The target is a HicB-like antitoxin domain-containing protein from Desulfolutivibrio, possibly shown here as just one domain. HicB antitoxins are known for neutralising HicA toxins, their partners in bacterial toxin-antitoxin systems.

Target sequence: MYYHAIFDPDDRGGFTVTFPDLPGCITEGDDEQQALTMAADALDGHIQTLKDLGMPVPPPSPHTAILEKSPAGAMVFPVPLAAFESRQKRVNITMGEGLLARVDRAARSESMTRSGFLAVAARSYLNQLTSA

The binder is a 74-residue minibinder built mainly from two helices joined by a short loop. Helix 1 comes first in the chain, and helix 2 carries the residues from about position 40 onward.

Starting binder sequence: MSREEIERLIEELKRIEKPIEELLEYAEELWERGELTPEQYERHRRFVRKQKRYARRYLRRLREERRELEEEEQ

The two are predicted to dock like this:
């Protein structure tokens, strides 16, 4: 999932980054690479805040709608929300030995780590629950 | 950047400050009701403070650009 951001250059090689779909989501970077990193962090932080406060998350607009709002000389880039989902927390879980063996075999056959396989499985099941 | 674009961005930033403040006020309300963990509360306070700082810096920059355009027209 992507939200398009406006990267407005300053006169020192840096950028101010805003998200028209997410009022109040703003950051900056000293160069293009840092600005992209800061944009992903700001997007993740803003969406996390809305979810934690039980507020609605606006859907992303198409690129063309965001481009219409962009000032001359600015750039519009898609910023993936997947960076929030890649934030990892270490957790301890308990699982039956037989099930864990099957998980590990399946993970190896798919060239995945144990934790990678479990994350994919959890996402798949969660999507099933919301699509019904 | 044209004068019209700068004026539009300034007005949009003024509109953004209210949503940022409303997020903080709602987080305070949830905290007082015990509906946020201490970690959630501090994370949101730090995040909102950063958003306000970036918005103020951008507004200052845009006002400076507007002033420079006015000086060139004189």
């Amino acid at each position: 999932m992507y939200y398009h951001a406006i990267f407005d250059p300053d006169d020192r090689g840096g950028f101010t980054v805003t998200f028209p779909d997410l009022p109040g989501c703003i950051t900056e970077g000293d160069d293009e690479q840092q600005a992209l990193t800061m944009a992903a962090d700001a997007l993740d932080g803003h969406i996390q805040t809305l979810k934690d406060l039980g507020m609605p998350v606006p859907p992303p607009s198409p690129h063309t709608a965001i481009l219409e709002k962009s000032p001359a000389g600015a750039m519009v880039f898609p910023v993936p929300l997947a960076a929030f989902e890649s934030r990892q927390k270490r957790v301890n879980i308990t699982m039956g030995e037989g099930l864990l063996a099957r998980v590990d075999r399946a993970a190896r056959s798919e060239s995945m780590t144990r934790s990678g396989f479990l994350a994919v499985a959890a996402r798949s099941y969660l999507n099933q629950l919301t699509s019904a | 950047m044209s004068r019209e674009e700068i004026e539009r961005l300034i007005e949009e930033l003024k509109r953004i400050e209210k949503p940022i403040e409303e997020l903080l006020e709602y987080a305070e309300e949830l905290w007082e009701r015990g509906e946020l963990t201490p970690e959630q509360y501090e994370r949101h306070r730090r995040f909102v403070r950063k958003q306000k700082r970036y918005a103020r810096r951008y507004l200052r920059r845009l006002r400076e650009e507007r002033r420079e355009l006015e000086e060139e027209e004189q």

Every structure here is a computed model, and every change in binding is a prediction, not a measurement.

The site on the target has three characters. One part is acidic and strand-rich: D8 and D10 lie near T16, T18, I26, T27 and E28. Another is a helical surface running from M38 to L53, with small and polar residues such as A42, G45, H46, Q48 and T49, then D52 and the greasy L53. The third is made of loops, with P23 and G24 in one place and M55, P71 and A72 in others.

In the starting model, the binder's helix 1 lays mostly greasy residues over the loops and L53: L9 on P71, I16 and I20 on G24, L23 on M55, and Y26, A27 and L30 on L53. Helix 2 is more polar. R57 pairs with E28, R61 with D8 and R43 with D52, while Y58 hydrogen-bonds to D8, and F47 lies against A42, G45 and H46.

For each candidate below, try to guess the answer before reading the result. Each is compared with the running best, which at first is the starting design.

What happens when F47, an aromatic residue in the binder's helix 2, becomes a polar glutamine, F47Q?

Result: F47Q is predicted to be very helpful, by a large margin, and joins the running best. F47 rests on the target's A42, G45 and H46; Q47 gives up that packing and hydrogen-bonds to T49 instead. Nearby, the binder's Q51 gains contacts with G24 and H46 but loses its bond to the backbone of I26. A likely reason is that a large, greasy ring is a poor match for this small, partly polar patch.

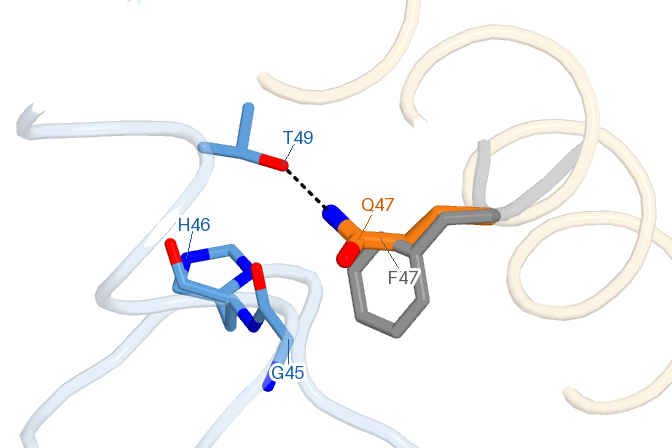
The F47Q swap with target residues G45, H46 and T49, showing the old side chain in gray, the new one in orange and the target's residues in blue. Throughout, dashed lines are the polar contacts of just the one model drawn; the text follows the consensus of the predictions, so the two can differ.

Next, three swaps arrive together: R8L in helix 1, with Y58M and R61Q in helix 2. Can the binder do without two arginines and a tyrosine?

Result: The trio is predicted to be very harmful, and the running best stays as it was. Before the swaps, R8 bonds to the backbone of the target's K69, Y58 hydrogen-bonds to D8 and packs on T16 and I26, and R61 forms a salt bridge with D8. Afterwards the model settles on no reliable pose, so there are no new contacts to interpret. Losing the positive charge and the hydroxyl that face acidic D8 may be part of the cause, but this candidate cannot divide the blame among its swaps.

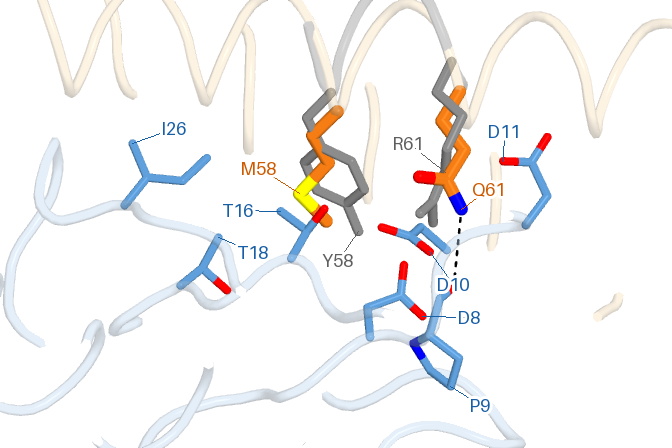
The Y58M and R61Q swaps beside target residues D8, P9, D10, D11, T16, T18 and I26.

Does removing a negative charge near the end of helix 2 matter, as in E71A?

Result: E71A is predicted to be harmless, with essentially no change, and is not carried forward. Neither E71 nor A71 has a steady contact with the target. The binder's I16 loses its touch on P23, with little apparent consequence. The simplest inference is that position 71 lies too far out for its charge to count for much.

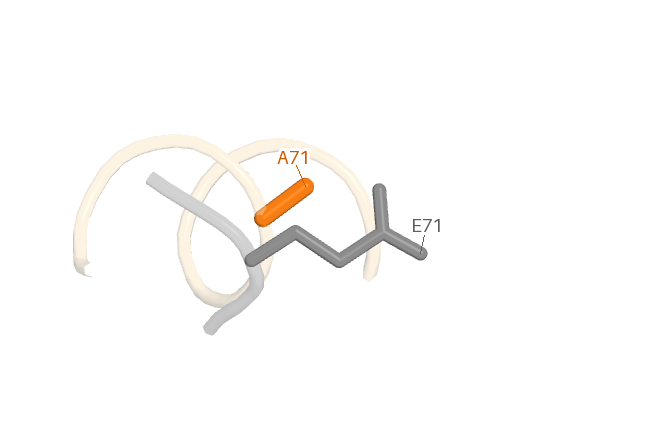
The E71A swap, with no target residue close enough to be drawn.

In helix 2, H44S replaces a ring with a small hydroxyl-bearing side chain. Is the trade worthwhile?

Result: H44S is predicted to be helpful, and it joins the running best. H44 packs on the target's T49, whereas S44 only grazes T49, D52 and L53. Around it, R43 now packs on Q48, and Q47 exchanges its bond to T49 for one to the backbone of A42 while also resting on H46. The smaller side chain may give its neighbours room to settle, though that is an inference from the new contacts.

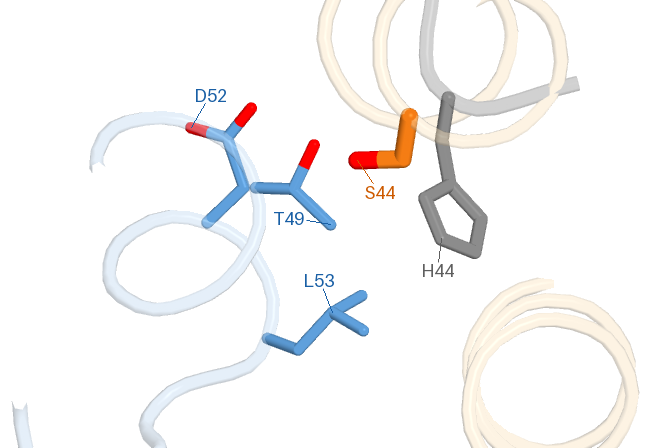
The H44S swap with target residues T49, D52 and L53.

Three swaps come at once: R8V in helix 1, L36V in the loop between the helices, and Y54F in helix 2. Do they add up to anything?

Result: Together they are predicted to be harmless, and the running best is unchanged. R8 has only marginal contact with K69 and P71, and V8 has none that lasts. V36 touches L53 more weakly than L36 does. F54 keeps all of Y54's packing on I26, T27 and E28, which suggests that the aromatic ring does most of the work there. M1 and E5 lose their hold on P71, and Q51 loses its packing on G24, yet the overall prediction barely moves.

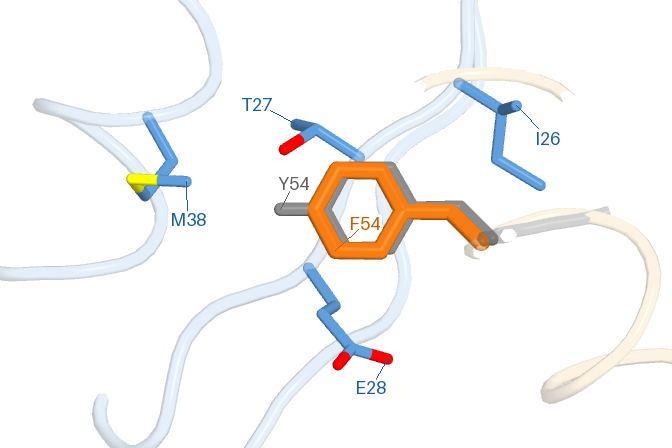
The Y54F swap with target residues I26, T27, E28 and M38.

L62 in helix 2 has no steady partner on the target. What if it becomes positively charged, as in L62R?

Result: L62R is predicted to be harmless, neither better nor worse, and is set aside. R62 does form a salt bridge with the target's D8, as opposite charges would allow. But R61 already pairs with D8, so a second arginine may add little. At the far end of the site, M1 and E5 lose contacts with P71 and A72, while I16 gains I26.

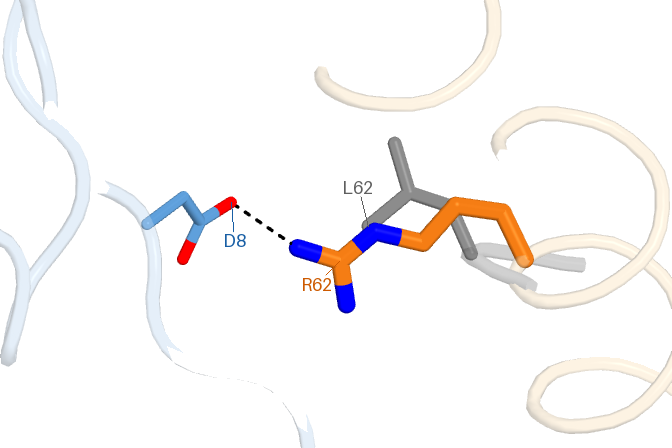
The L62R swap beside target residue D8.

P19 sits within helix 1. Does P19A change the binder's prospects?

Result: P19A is predicted to be helpful and joins the running best. P19 has no steady contact, while A19 packs on the target's P23. M1 loses P71 and I16 loses G24, so the contact tally alone does not explain the gain. Alanine suits a helix far better than proline does, and a steadier helix 1 is a reasonable inference.

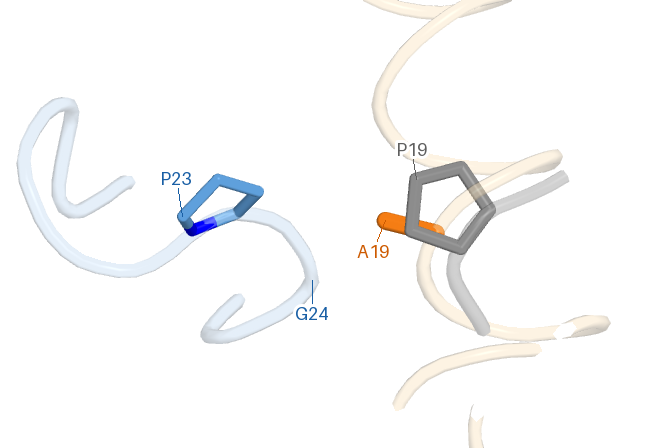
The P19A swap with target residues P23 and G24.

Is there anything to gain from trading a charge for a greasy side chain at R49 in helix 2, as in R49M?

Result: R49M is predicted to be harmless, making no real difference, and the running best stands. Neither R49 nor M49 reaches the target steadily, and no other contact shifts. This position probably has little direct part in binding.

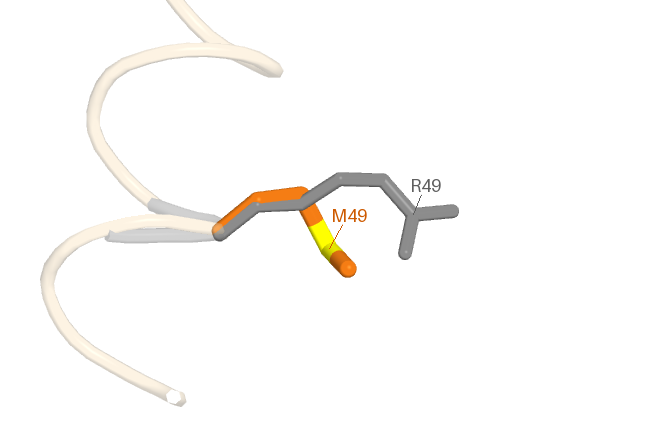
The R49M swap, with no target residue close enough to be drawn.

V48L lengthens a greasy side chain in helix 2. Does the extra reach pay?

Result: On its own, V48L is predicted to be harmless, and it is not kept. V48 only brushes the target's T49, while L48 packs on it properly. I16 also regains G24, but Q47 loses H46 and Q51 loses G24. The gains and losses may roughly cancel.

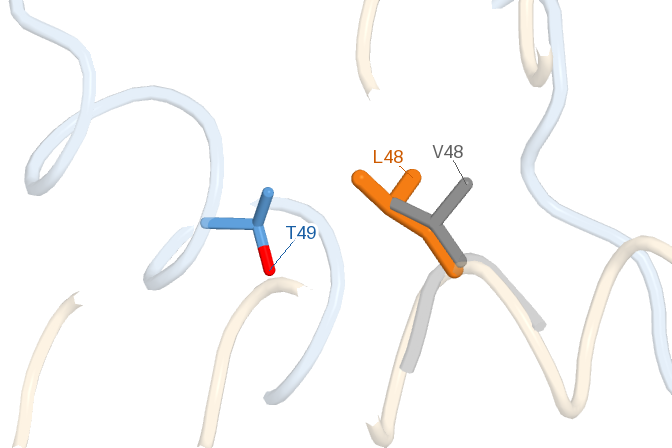
The V48L swap beside target residue T49.

L62R returns, now on a running best that contains P19A. Does the new background change the answer?

Result: It does not: L62R is again predicted to be harmless, and the running best stays put. R62 forms the same salt bridge with D8, and Y58 picks up packing on T18. As before, D8 already has an arginine partner in R61, which may be why another adds so little.

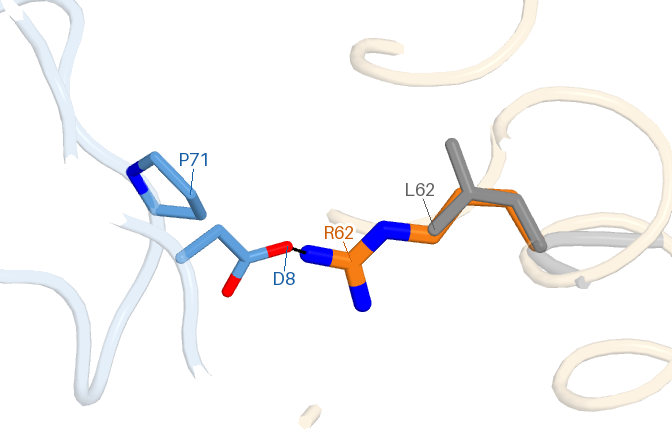
The L62R swap with target residues D8 and P71.

Now A19Y and I20H in helix 1 are joined by Q47V in helix 2. How do these three fare together?

Result: The set is predicted to be harmless, level with the running best, which is retained. Y19 still packs on P23, and H20 stays on G24 while adding a hydrogen bond to its backbone. V47 keeps G45 but loses H46 and the bond to the backbone of A42. Q51 also loses its bond to the backbone of G24. Gains and losses are mixed, so no single swap can be judged here.

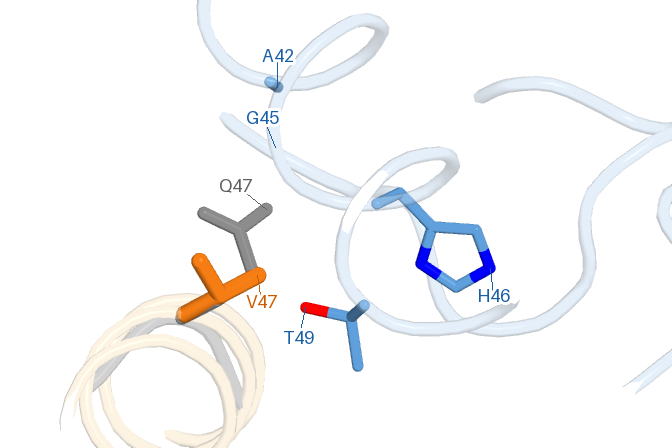
The Q47V swap with target residues A42, G45, H46 and T49.

Two familiar swaps, V48L and L62R, are combined with L13I in helix 1. Does the company matter?

Result: Together they are predicted to be helpful, and all three join the running best. L48 packs on T49, and R62 forms a salt bridge with D8. I13 has no steady contact of its own, but I16 now packs on T18, G24 and I26. Against that, E5, Q47 and Q51 each lose a contact. V48L and L62R were each neutral alone on earlier backgrounds, so the benefit may come from the combination or from L13I, which is never tried by itself.

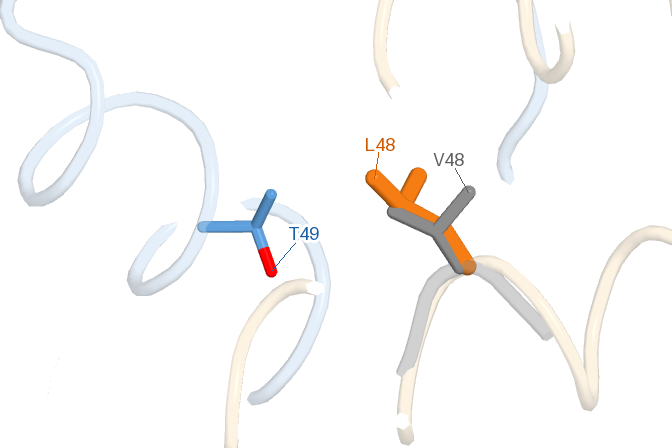
The V48L swap beside target residue T49.

What if the loop residue L36 is cut back to alanine, L36A?

Result: L36A is predicted to be harmless, and the running best does not change. L36 packs on the target's L53, while A36 has no steady contact. L53 is also covered by Y26, A27 and L30, so the loss may be easily absorbed.

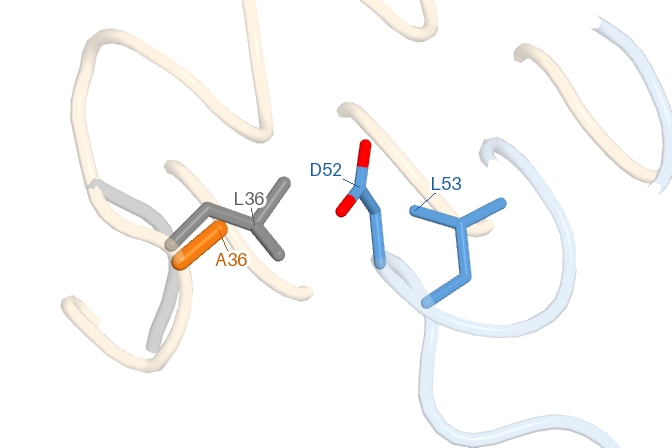
The L36A swap with target residues D52 and L53.

A27M in helix 1 is tried with Y58L and R62K in helix 2. Can greasy bulk and a different positive charge serve as well?

Result: This trio is predicted to be harmful, and the running best is kept. M27 still packs on L53, and K62 still forms a salt bridge with D8. The clearest loss is at position 58: L58 keeps T16 but gives up I26 and both the hydrogen bond and the packing on D8. R61 also loses its bond to the backbone of P9 and comes close to the binder's own R12, a like charge. Losing the tyrosine's polar group is a plausible cause, though the swaps are not separated.

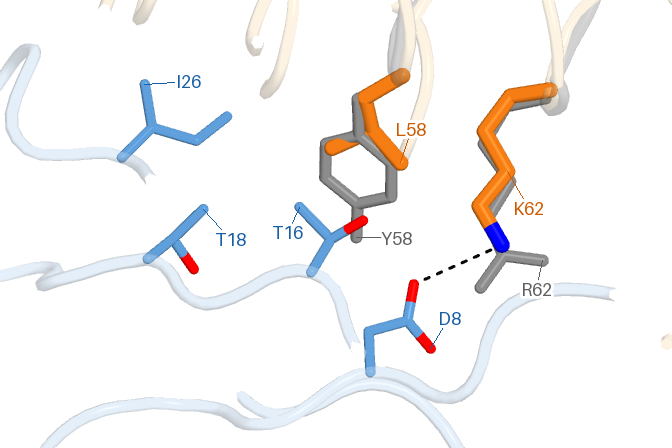
The Y58L and R62K swaps with target residues D8, T16, T18 and I26.

Y26 in helix 1 is already aromatic. Does the larger ring of Y26W do more?

Result: Y26W is predicted to be harmless, no better and no worse, so Y26 remains. W26 keeps the packing on L53 and M55 and adds a hydrogen bond to the backbone of L53, while L23 gains L50. Either large aromatic seems to serve here, and the contacts do not show why the additions count for so little.

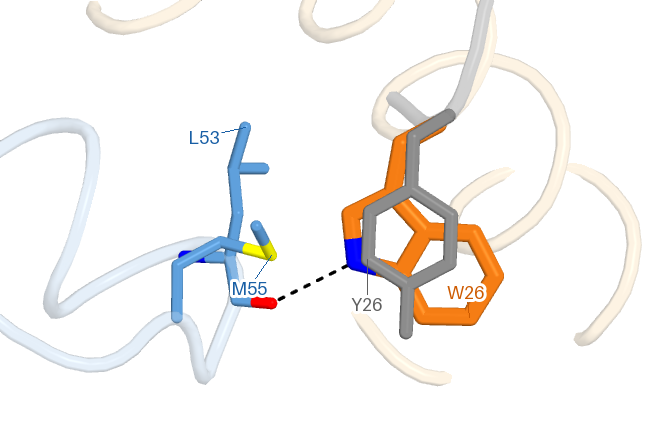
The Y26W swap with target residues L53 and M55.

R43 in helix 2 faces the target's D52. Can histidine replace it, as in R43H?

Result: R43H is predicted to be harmless, and the running best keeps R43. H43 loses the salt bridge with D52 but still packs on Q48 and adds G45, while L23 gains L50. The new packing may compensate for the lost charge pairing.

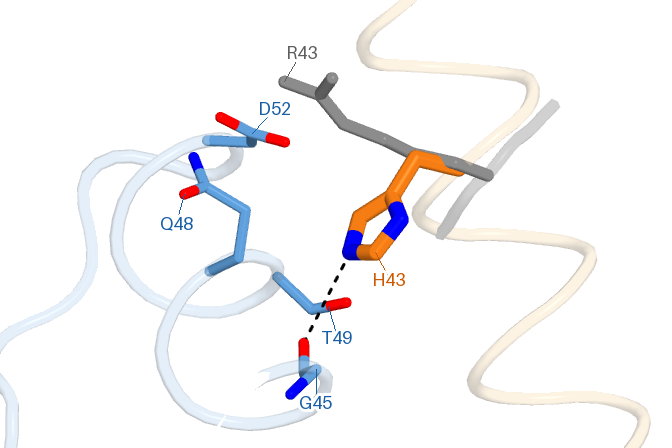
The R43H swap with target residues G45, Q48, T49 and D52.

The overall best is therefore the candidate that brought in L13I, V48L and L62R on top of F47Q, H44S and P19A. It is predicted to be far better than the starting design, and its modelled interface is confident.

Final binder sequence: MSREEIERLIEEIKRIEKAIEELLEYAEELWERGELTPEQYERSRRQLRKQKRYARRYLRRRREERRELEEEEQ

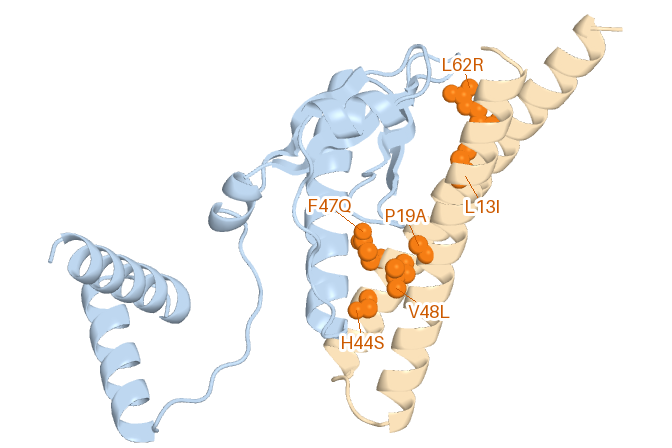
The whole final complex, with the target in pale blue, the binder in pale orange and the side chains that differ from the start as orange spheres.

What does this target want from a binder? The predictions favor a greasy helix 1 laid over P71, G24, M55 and L53, with a large aromatic at position 26. Position 19 favors alanine over proline; tyrosine was tolerated there in a mixed set. Leucine at 36 looks dispensable.

On helix 2, the acidic patch around D8 appears to want tyrosine at 58 and arginine at 61. Both sets that replaced Y58 fared worse, one of them also losing R61, but neither residue was tested alone. An aromatic at 54 fits I26, T27 and E28, and R57 pairs with E28, though R57 was never varied. A positive charge at 62 reaches D8 but brings no predicted gain by itself.

Facing G45, H46 and T49, the predictions favor a smaller side chain than phenylalanine at 47, with glutamine the best supported, and serine over histidine at 44. Leucine at 48 packs well on T49 but is predicted to help only in combination.

The main things to avoid are a bulky aromatic at 47, a proline within helix 1, and stripping the polar and positive groups that face D8. Changes at 49 and 71, which do not touch the target, are expected to matter little.